# Mutating a minibinder against CTP synthase

The target is CTP synthase from Bifidobacterium adolescentis.

Target sequence: MAMDIKDFQRIAKAVGMKPTDRDDMAEIASPDGEDAYVLRLGAVADGSEVDAVWLSLQRGLRREDGREWLTPRTGRVLRCRVWDAKEGWLEPVAGGDAVDRLHGLVDELHGWAEAERTVWIHARSVSRLLDGRVNDLMA

Starting binder sequence: MTEEDKKIYEEQKKRLDKLKKELKEVEDNIEKKPPDEQLKKLIELGEELKKLFSEIMEQPIEFLPLAKEAPEVLIKIYKVFEKVMEKRKREQ

The two are predicted to dock like this:
């Protein structure tokens, strides 16, 4: 099964991903911040022919001094190949209706990432309230 | 989830459960113990919980159920802190 870069872009839209400035990458991203995440669908291409498609989720991203992504000590980047030109669709999406399965995987990962971000935001808010009360005590 | 991950999860859950138990002990003894002693304990519990939460958030996403519990415990620490502060004011 052959895929060109236009096919990749159509698939990316079909699974709910937004285009980027690159024709070989689409993403769903949270707002920037310590709790940011980026879910990406990317193509490895030679000219217009796609050799492979990968899906990645980066979560718990922090930038210090605005220079680079904080790399979690445990490597919290999920990355997998979902298609290649040799085999076609791969685990975990292989089989009939692979684009619908990819859409389901994208939705699942997006939901997990947003839930994790919400926990982080909530914890920071409560932590600030407690710190304020402790500081008032010490004044 | 690996065997190592399962061991870390159970260890972190035990630490969280211990914090909950110690917090309940503070809450149950608000009227029985000096407020300054209780406030010191609550500050220690809060710091320990913040450290634990940071460690949980460094783990794989399968730890999310545990991560969700931590903010709720922190809210309870804040509420108990307020109760002890009100007692402290009454006794001045």
């Amino acid at each position: 099964m052959a895929m060109d870069i236009k096919d990749f872009q159509r698939i990316a839209k079909a699974v709910g991903m937004k285009p980027t400035d690159r024709d070989d990458m689409a993403e769903i991203a949270s707002p920037d911040g310590e709790d940011a995440y980026v879910l990406r669908l990317g193509a490895v291409a030679d000219g217009s022919e796609v050799d492979a498609v990968w899906l990645s989720l980066q979560r718990g991203l922090r930038r210090e001094d605005g220079r680079e992504w904080l790399t979690p000590r445990t490597g919290r980047v999920l990355r997998c190949r979902v298609w290649d030109a040799k085999e076609g669709w791969l685990e975990p999406v292989a089989g009939g209706d692979a684009v619908d399965r990819l859409h389901g995987l994208v939705d699942e990962l997006h939901g997990w990432a947003e839930a994790e971000r919400t926990v982080w935001i909530h914890a920071r808010s409560v932590s600030r309230l407690l710190d304020g009360r402790v500081n008032d005590l010490m004044a | 989830m690996t065997e190592e991950d399962k061991k870390i999860y159970e260890e972190q859950k035990k630490r969280l459960d211990k914090l909950k138990k110690e917090l309940k002990e503070v809450e149950d003894n608000i009227e029985k113990k000096p407020p300054d002693e209780q406030l010191k304990k609550l500050i220690e519990l809060g710091e320990e919980l913040k450290k634990l939460f940071s460690e949980i958030m460094e783990q794989p996403i399968e730890f999310l159920p545990l991560a969700k519990e931590a903010p709720e415990v922190l809210i309870k620490i804040y509420k108990v802190f307020e109760k002890v502060m009100e007692k402290r004011k009454r006794e001045q």

Every structure and outcome here reflects how a computer model sees the interface, and none comes from an experiment.

## Helix 2 and its neighbors

The first mutant combines M57F in binder helix 2 with R88N in helix 3, and it scores below the starting design. M57 originally lies against target E116 and W120, while R88 only grazes target L137. The mutant cannot be placed reliably on the target. A rigid ring may fit less well than flexible methionine, but either mutation could be responsible.

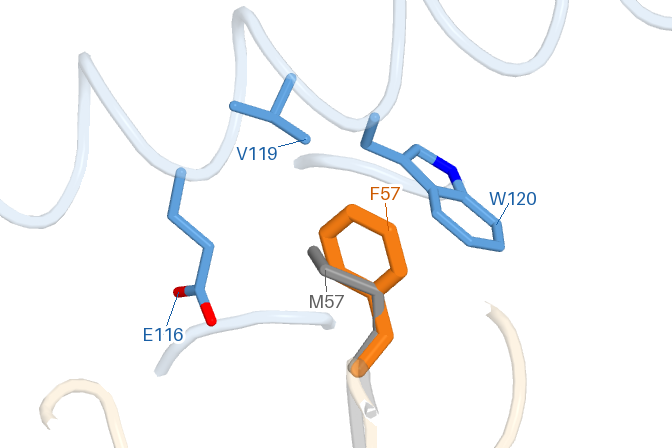
M57F overlaid on the earlier pose near target E116, V119 and W120, with the old side chain gray, the new one orange and target residues blue. These views use one predicted model apiece and draw its polar contacts as dashes; the text counts only contacts that most of the models share.

F53N with E58L, both in helix 2, underperforms the starting design in silico. F53 covers target V119, W120 and A123, and the backbone of E58 hydrogen-bonds to target R76. After the change, the binding pose is uncertain. Small, polar asparagine is probably ill suited to that hydrophobic patch, although its effect cannot be separated from that of E58L.

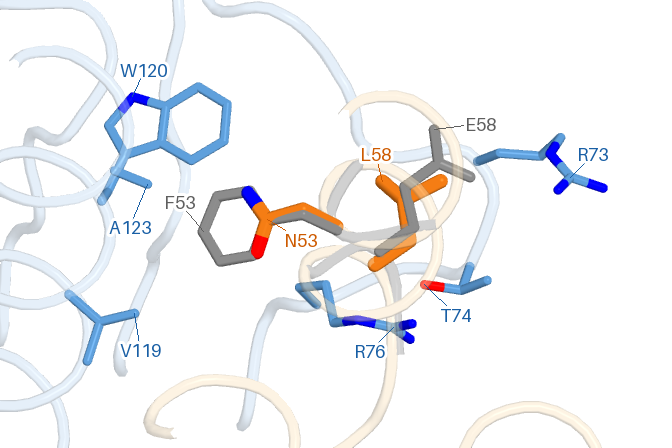
F53N and E58L overlaid on the earlier pose, with target R76, V119, W120 and A123.

E48Q, also in helix 2, gives a better predicted binder. Neither side chain keeps a steady contact with the target, so the contacts do not explain the gain. Removing a negative charge may help indirectly. This mutant becomes the best design so far.

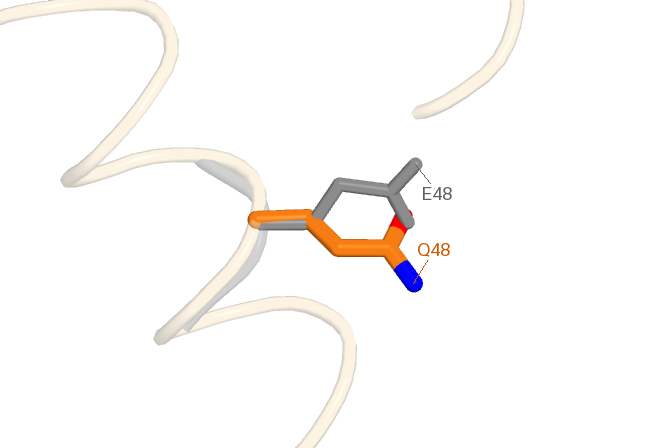
E48Q, with no target residue close enough to be drawn.

## The connecting loop and helix 3

Q59W, in the loop between helices 2 and 3, together with I75V in helix 3, scores below the best design so far. Binder position 59 keeps its backbone hydrogen bond to the target's R59, and valine still meets target V126. The differences lie elsewhere: binder I56 gains target W120, but binder F53, M57 and P71 lose target V119, E116 and H122, respectively. This suggests a small shift in seating, which cannot be assigned to either mutation alone.

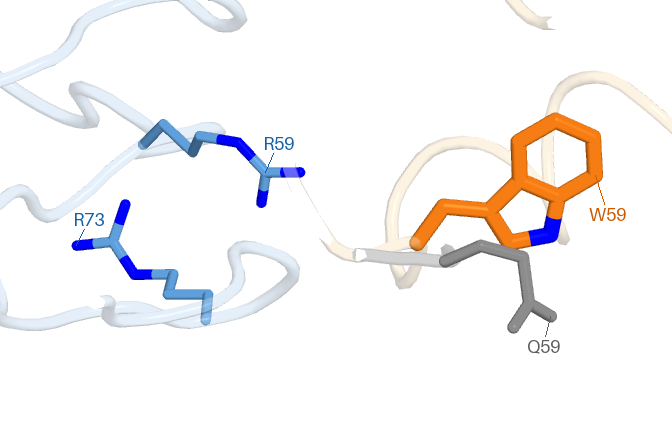
Q59W beside target R59 and R73.

Pairing E47F in helix 2 with F81I in helix 3 yields a far poorer predicted binder, with no dependable pose. E47 sits near the like-charged target D131, and F81 spans target L130, R133 and V134. Any relief from charge repulsion may be outweighed by losing the broad ring at position 81, though the new ring at 47 could also be at fault.

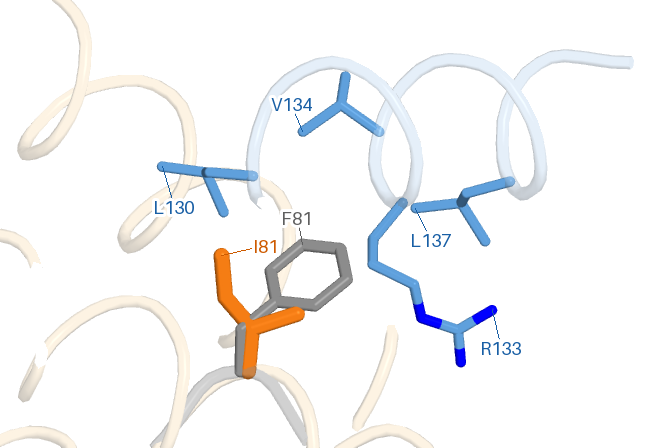
F81I overlaid on the earlier pose, with target L130, R133, V134 and L137.

K68N, in helix 3, underperforms the best design so far in silico. The lysine only brushes target V119, whereas asparagine sits against it more fully, so the contacts do not account for the decline. Lysine's charge or its greater preference for helices may matter.

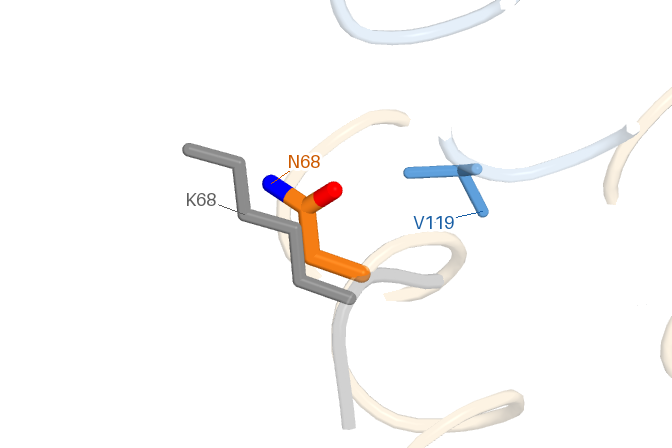
K68N next to target V119.

The mutant carrying Q59I in the loop and L64V in helix 3 scores far below the best design so far. Beforehand, the backbone of binder Q59 bonds to target R59, and L64 nestles against target W112, A115 and E116. Afterward, no placement is convincing. Valine is shorter than leucine and less comfortable in a helix, a plausible cause that this pair does not isolate.

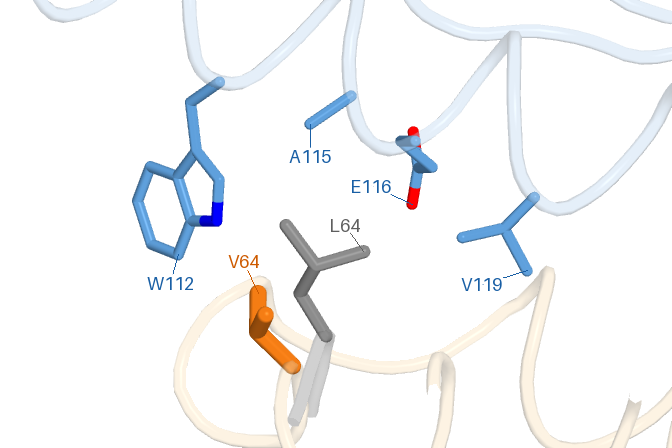
L64V overlaid on the earlier pose, with target W112, A115, E116 and V119.

I75E, in helix 3, outperforms the best design so far in silico. Isoleucine touches target V126; glutamate preserves that contact and adds a hydrogen bond to target H122. The site appears to suit a side chain with a nonpolar stem and a polar tip. Elsewhere, binder M57 gains target V119 and binder I61 loses target R59. I75E is carried forward with E48Q.

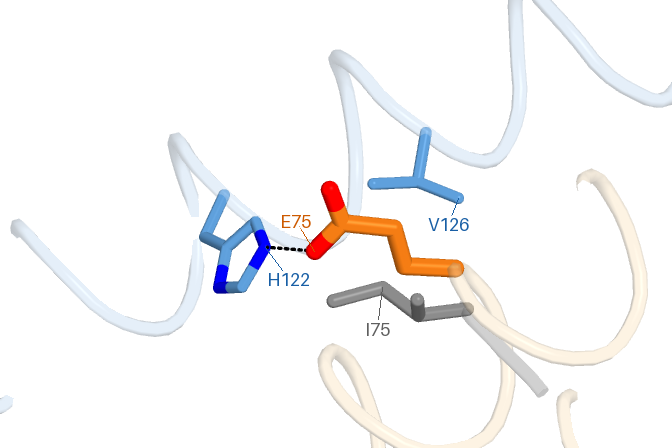
I75E with target H122 and V126.

## The hydrophobic face and its charged edges

F53H, in helix 2, makes a much poorer predicted binder than the best design so far. Phenylalanine reaches target V119, W120 and A123, but histidine retains only W120, and binder K68 also loses target V119. As with asparagine earlier, a smaller, more polar side chain seems unable to cover this patch.

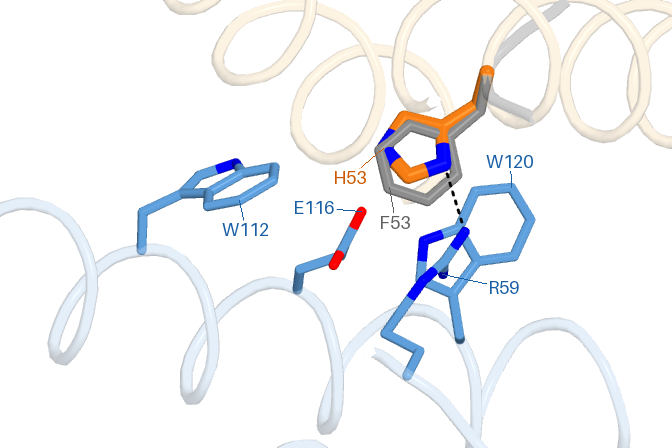
F53H, with the old binder overlaid on the new pose, near target R59, W112, E116 and W120.

F81Y, in helix 3, scores far below the best design so far. Phenylalanine rests on target L130, R133 and V134, while the tyrosine mutant has no reliable pose. The added hydroxyl may be crowded or buried without a partner. Together with the earlier isoleucine mutant, this suggests a site particular about both shape and polarity.

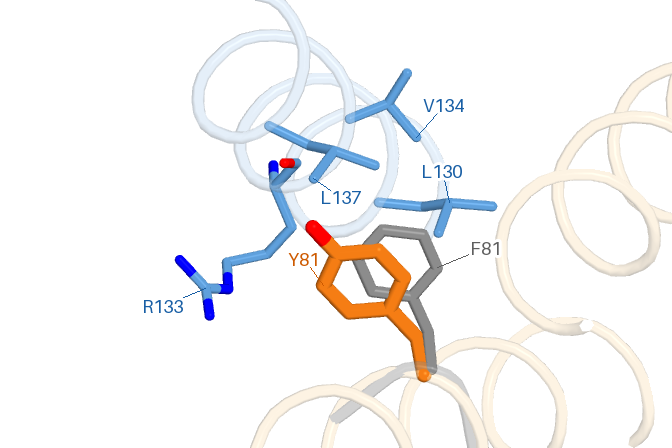
F81Y overlaid on the earlier pose, with target L130, R133, V134 and L137.

With K68L in helix 3, the design underperforms in silico by a wide margin. Leucine meets target V119 just as lysine does, and binder L64 even gains target W112. Again, the contacts offer no explanation. Leucine favors helices, so the loss of lysine's charge or length is a better guess for what K68N and K68L share.

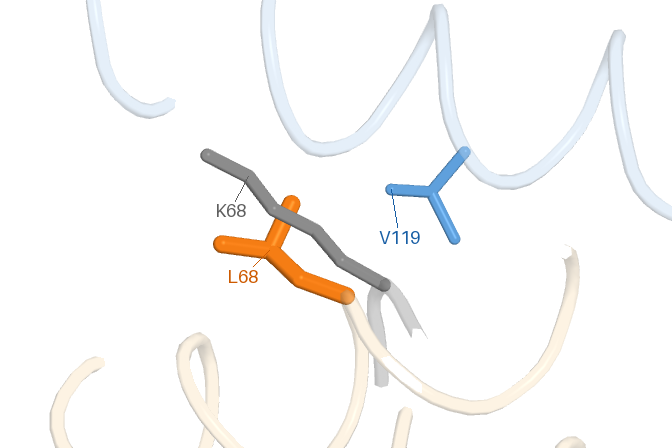
K68L next to target V119.

I43F, in helix 2, is a far poorer predicted binder. Isoleucine fits against target V134, but with phenylalanine the model cannot settle on a pose. Both are hydrophobic, so the ring's bulk or shape is the likely problem.

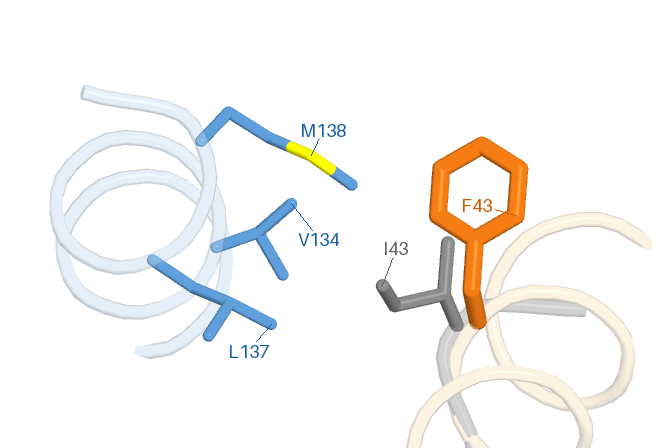
I43F overlaid on the earlier pose, with target V134, L137 and M138.

K50E, further along helix 2, scores well below the best design so far. Lysine forms a salt bridge with target D131, and the mutant's placement is uncertain. Reversing the charge probably turns attraction into repulsion, at an aspartate that already has binder E47 nearby.

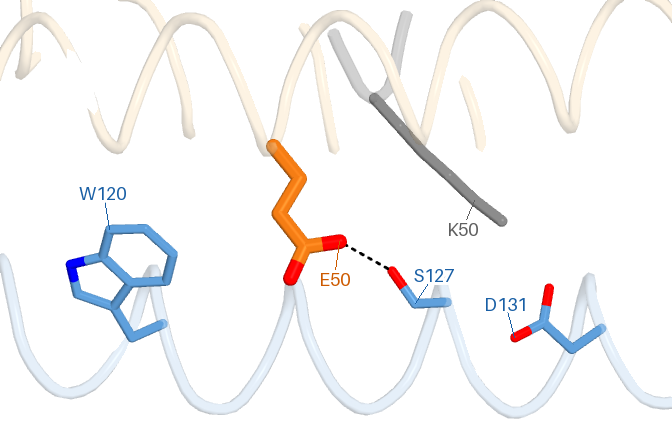
K50E with target W120, S127 and D131.

## The rim of the interface

I61H and P71V, both in helix 3, together outperform the best design so far in silico. I61 touches target W112; histidine keeps that contact and also leans on target E116 and hydrogen-bonds to it. P71 meets target V119, H122 and A123, and valine retains H122 and A123. Meanwhile, binder L64 picks up target V119 and binder K50 picks up target S127. The new bond may help, as may removing a proline from a helix, but neither mutation is tested alone. Both are carried forward.

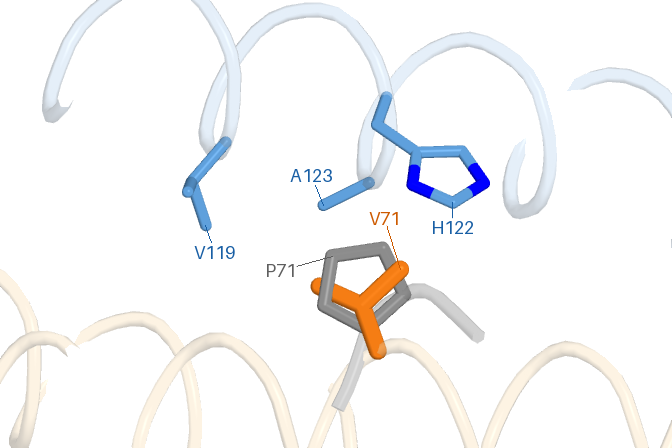
P71V with target V119, H122 and A123.

G46Y, in helix 2, scores about level with the best design so far. Glycine hardly reaches target L130, whereas tyrosine lies across target S127, L130 and D131, hydrogen-bonding to D131 and the backbone of S127. Binder L74 gains target A123, and binder E47 is no longer close to D131. However, binder K50 and H61 lose their packing against target S127 and E116, respectively. Gains and losses may cancel, and the mutation is not kept.

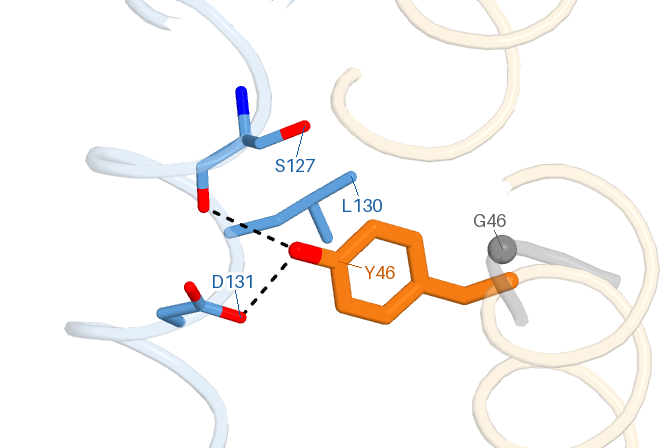
G46Y with target S127, L130 and D131.

Q59H, in the loop, gives a poorer predicted binder. In the best design so far, the backbone of Q59 hydrogen-bonds to target R76, while histidine makes no lasting target contact. The side chain may influence how the loop presents its backbone.

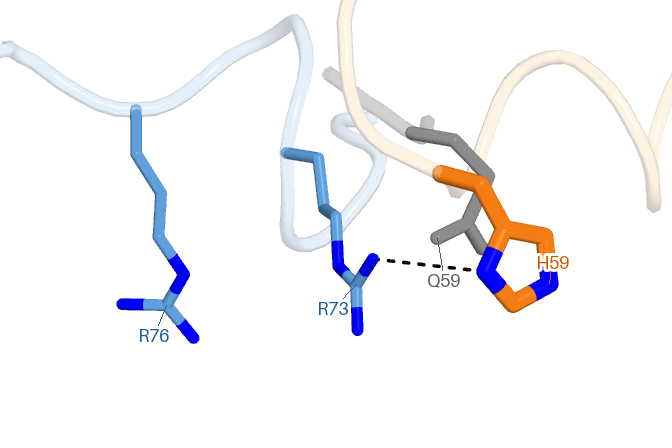
Q59H near target R73 and R76.

M57H in helix 2, with P60L in the loop, scores below the best design so far. Histidine still touches target E116 and W120, as methionine does, but leucine loses proline's glancing contact with target R76. Binder H61 also loses both its hydrogen bond and its packing with target E116. Either mutation could have disturbed the neighboring start of helix 3.

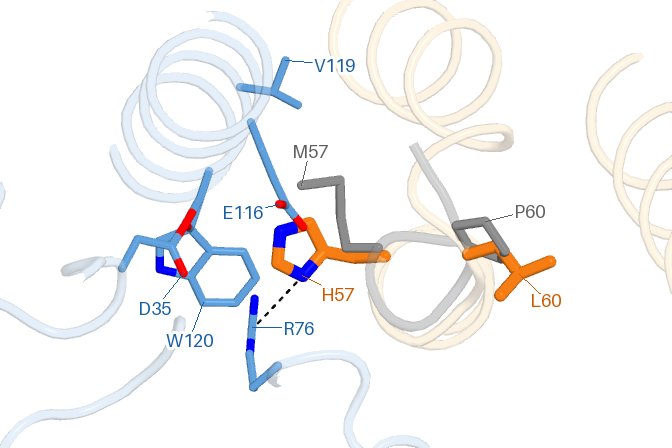
M57H and P60L with target R76, E116, V119 and W120.

## The interface as a whole

The best design overall carries E48Q, I61H, P71V and I75E. It scores far above the starting design, and its interface is predicted with confidence.

Final binder sequence: MTEEDKKIYEEQKKRLDKLKKELKEVEDNIEKKPPDEQLKKLIELGEQLKKLFSEIMEQPHEFLPLAKEAVEVLEKIYKVFEKVMEKRKREQ

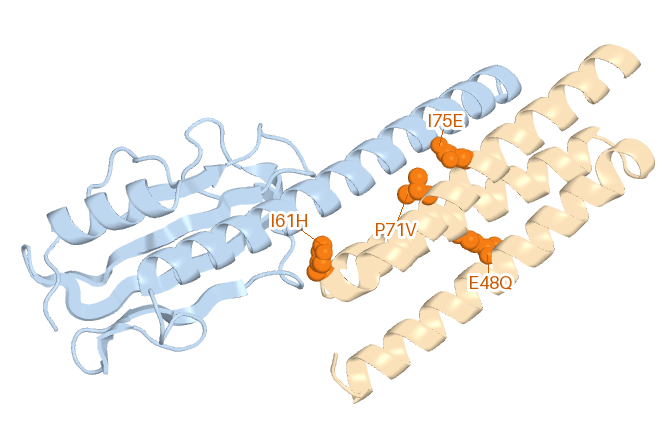
The final complex, with the target pale blue, the binder pale orange and side chains that differ from the start as orange spheres.

The predictions favor a closely fitted hydrophobic face against the target's helical surface from W112 to L137. Single mutants argue for binder F53 over target V119, W120 and A123, binder F81 against target L130, R133 and V134, and binder I43 beside target V134. Binder M57 and L64 also belong to this face, though they are only changed in pairs.

Around it, the predictions favor polar side chains with matching partners: binder K50 for target D131, binder E75 for target H122 and, less certainly, binder H61 for target E116. Glutamine at binder position 59 goes with a backbone bond to target R76. Lysine at 68 and glutamine at 48 are preferred for reasons the contacts leave open.

The same predictions argue against polar groups at binder positions 53 and 81, a bulky ring at 43, a negative charge at 50, and asparagine or leucine at 68. Extra contacts alone, as G46Y shows, need not make a better predicted binder.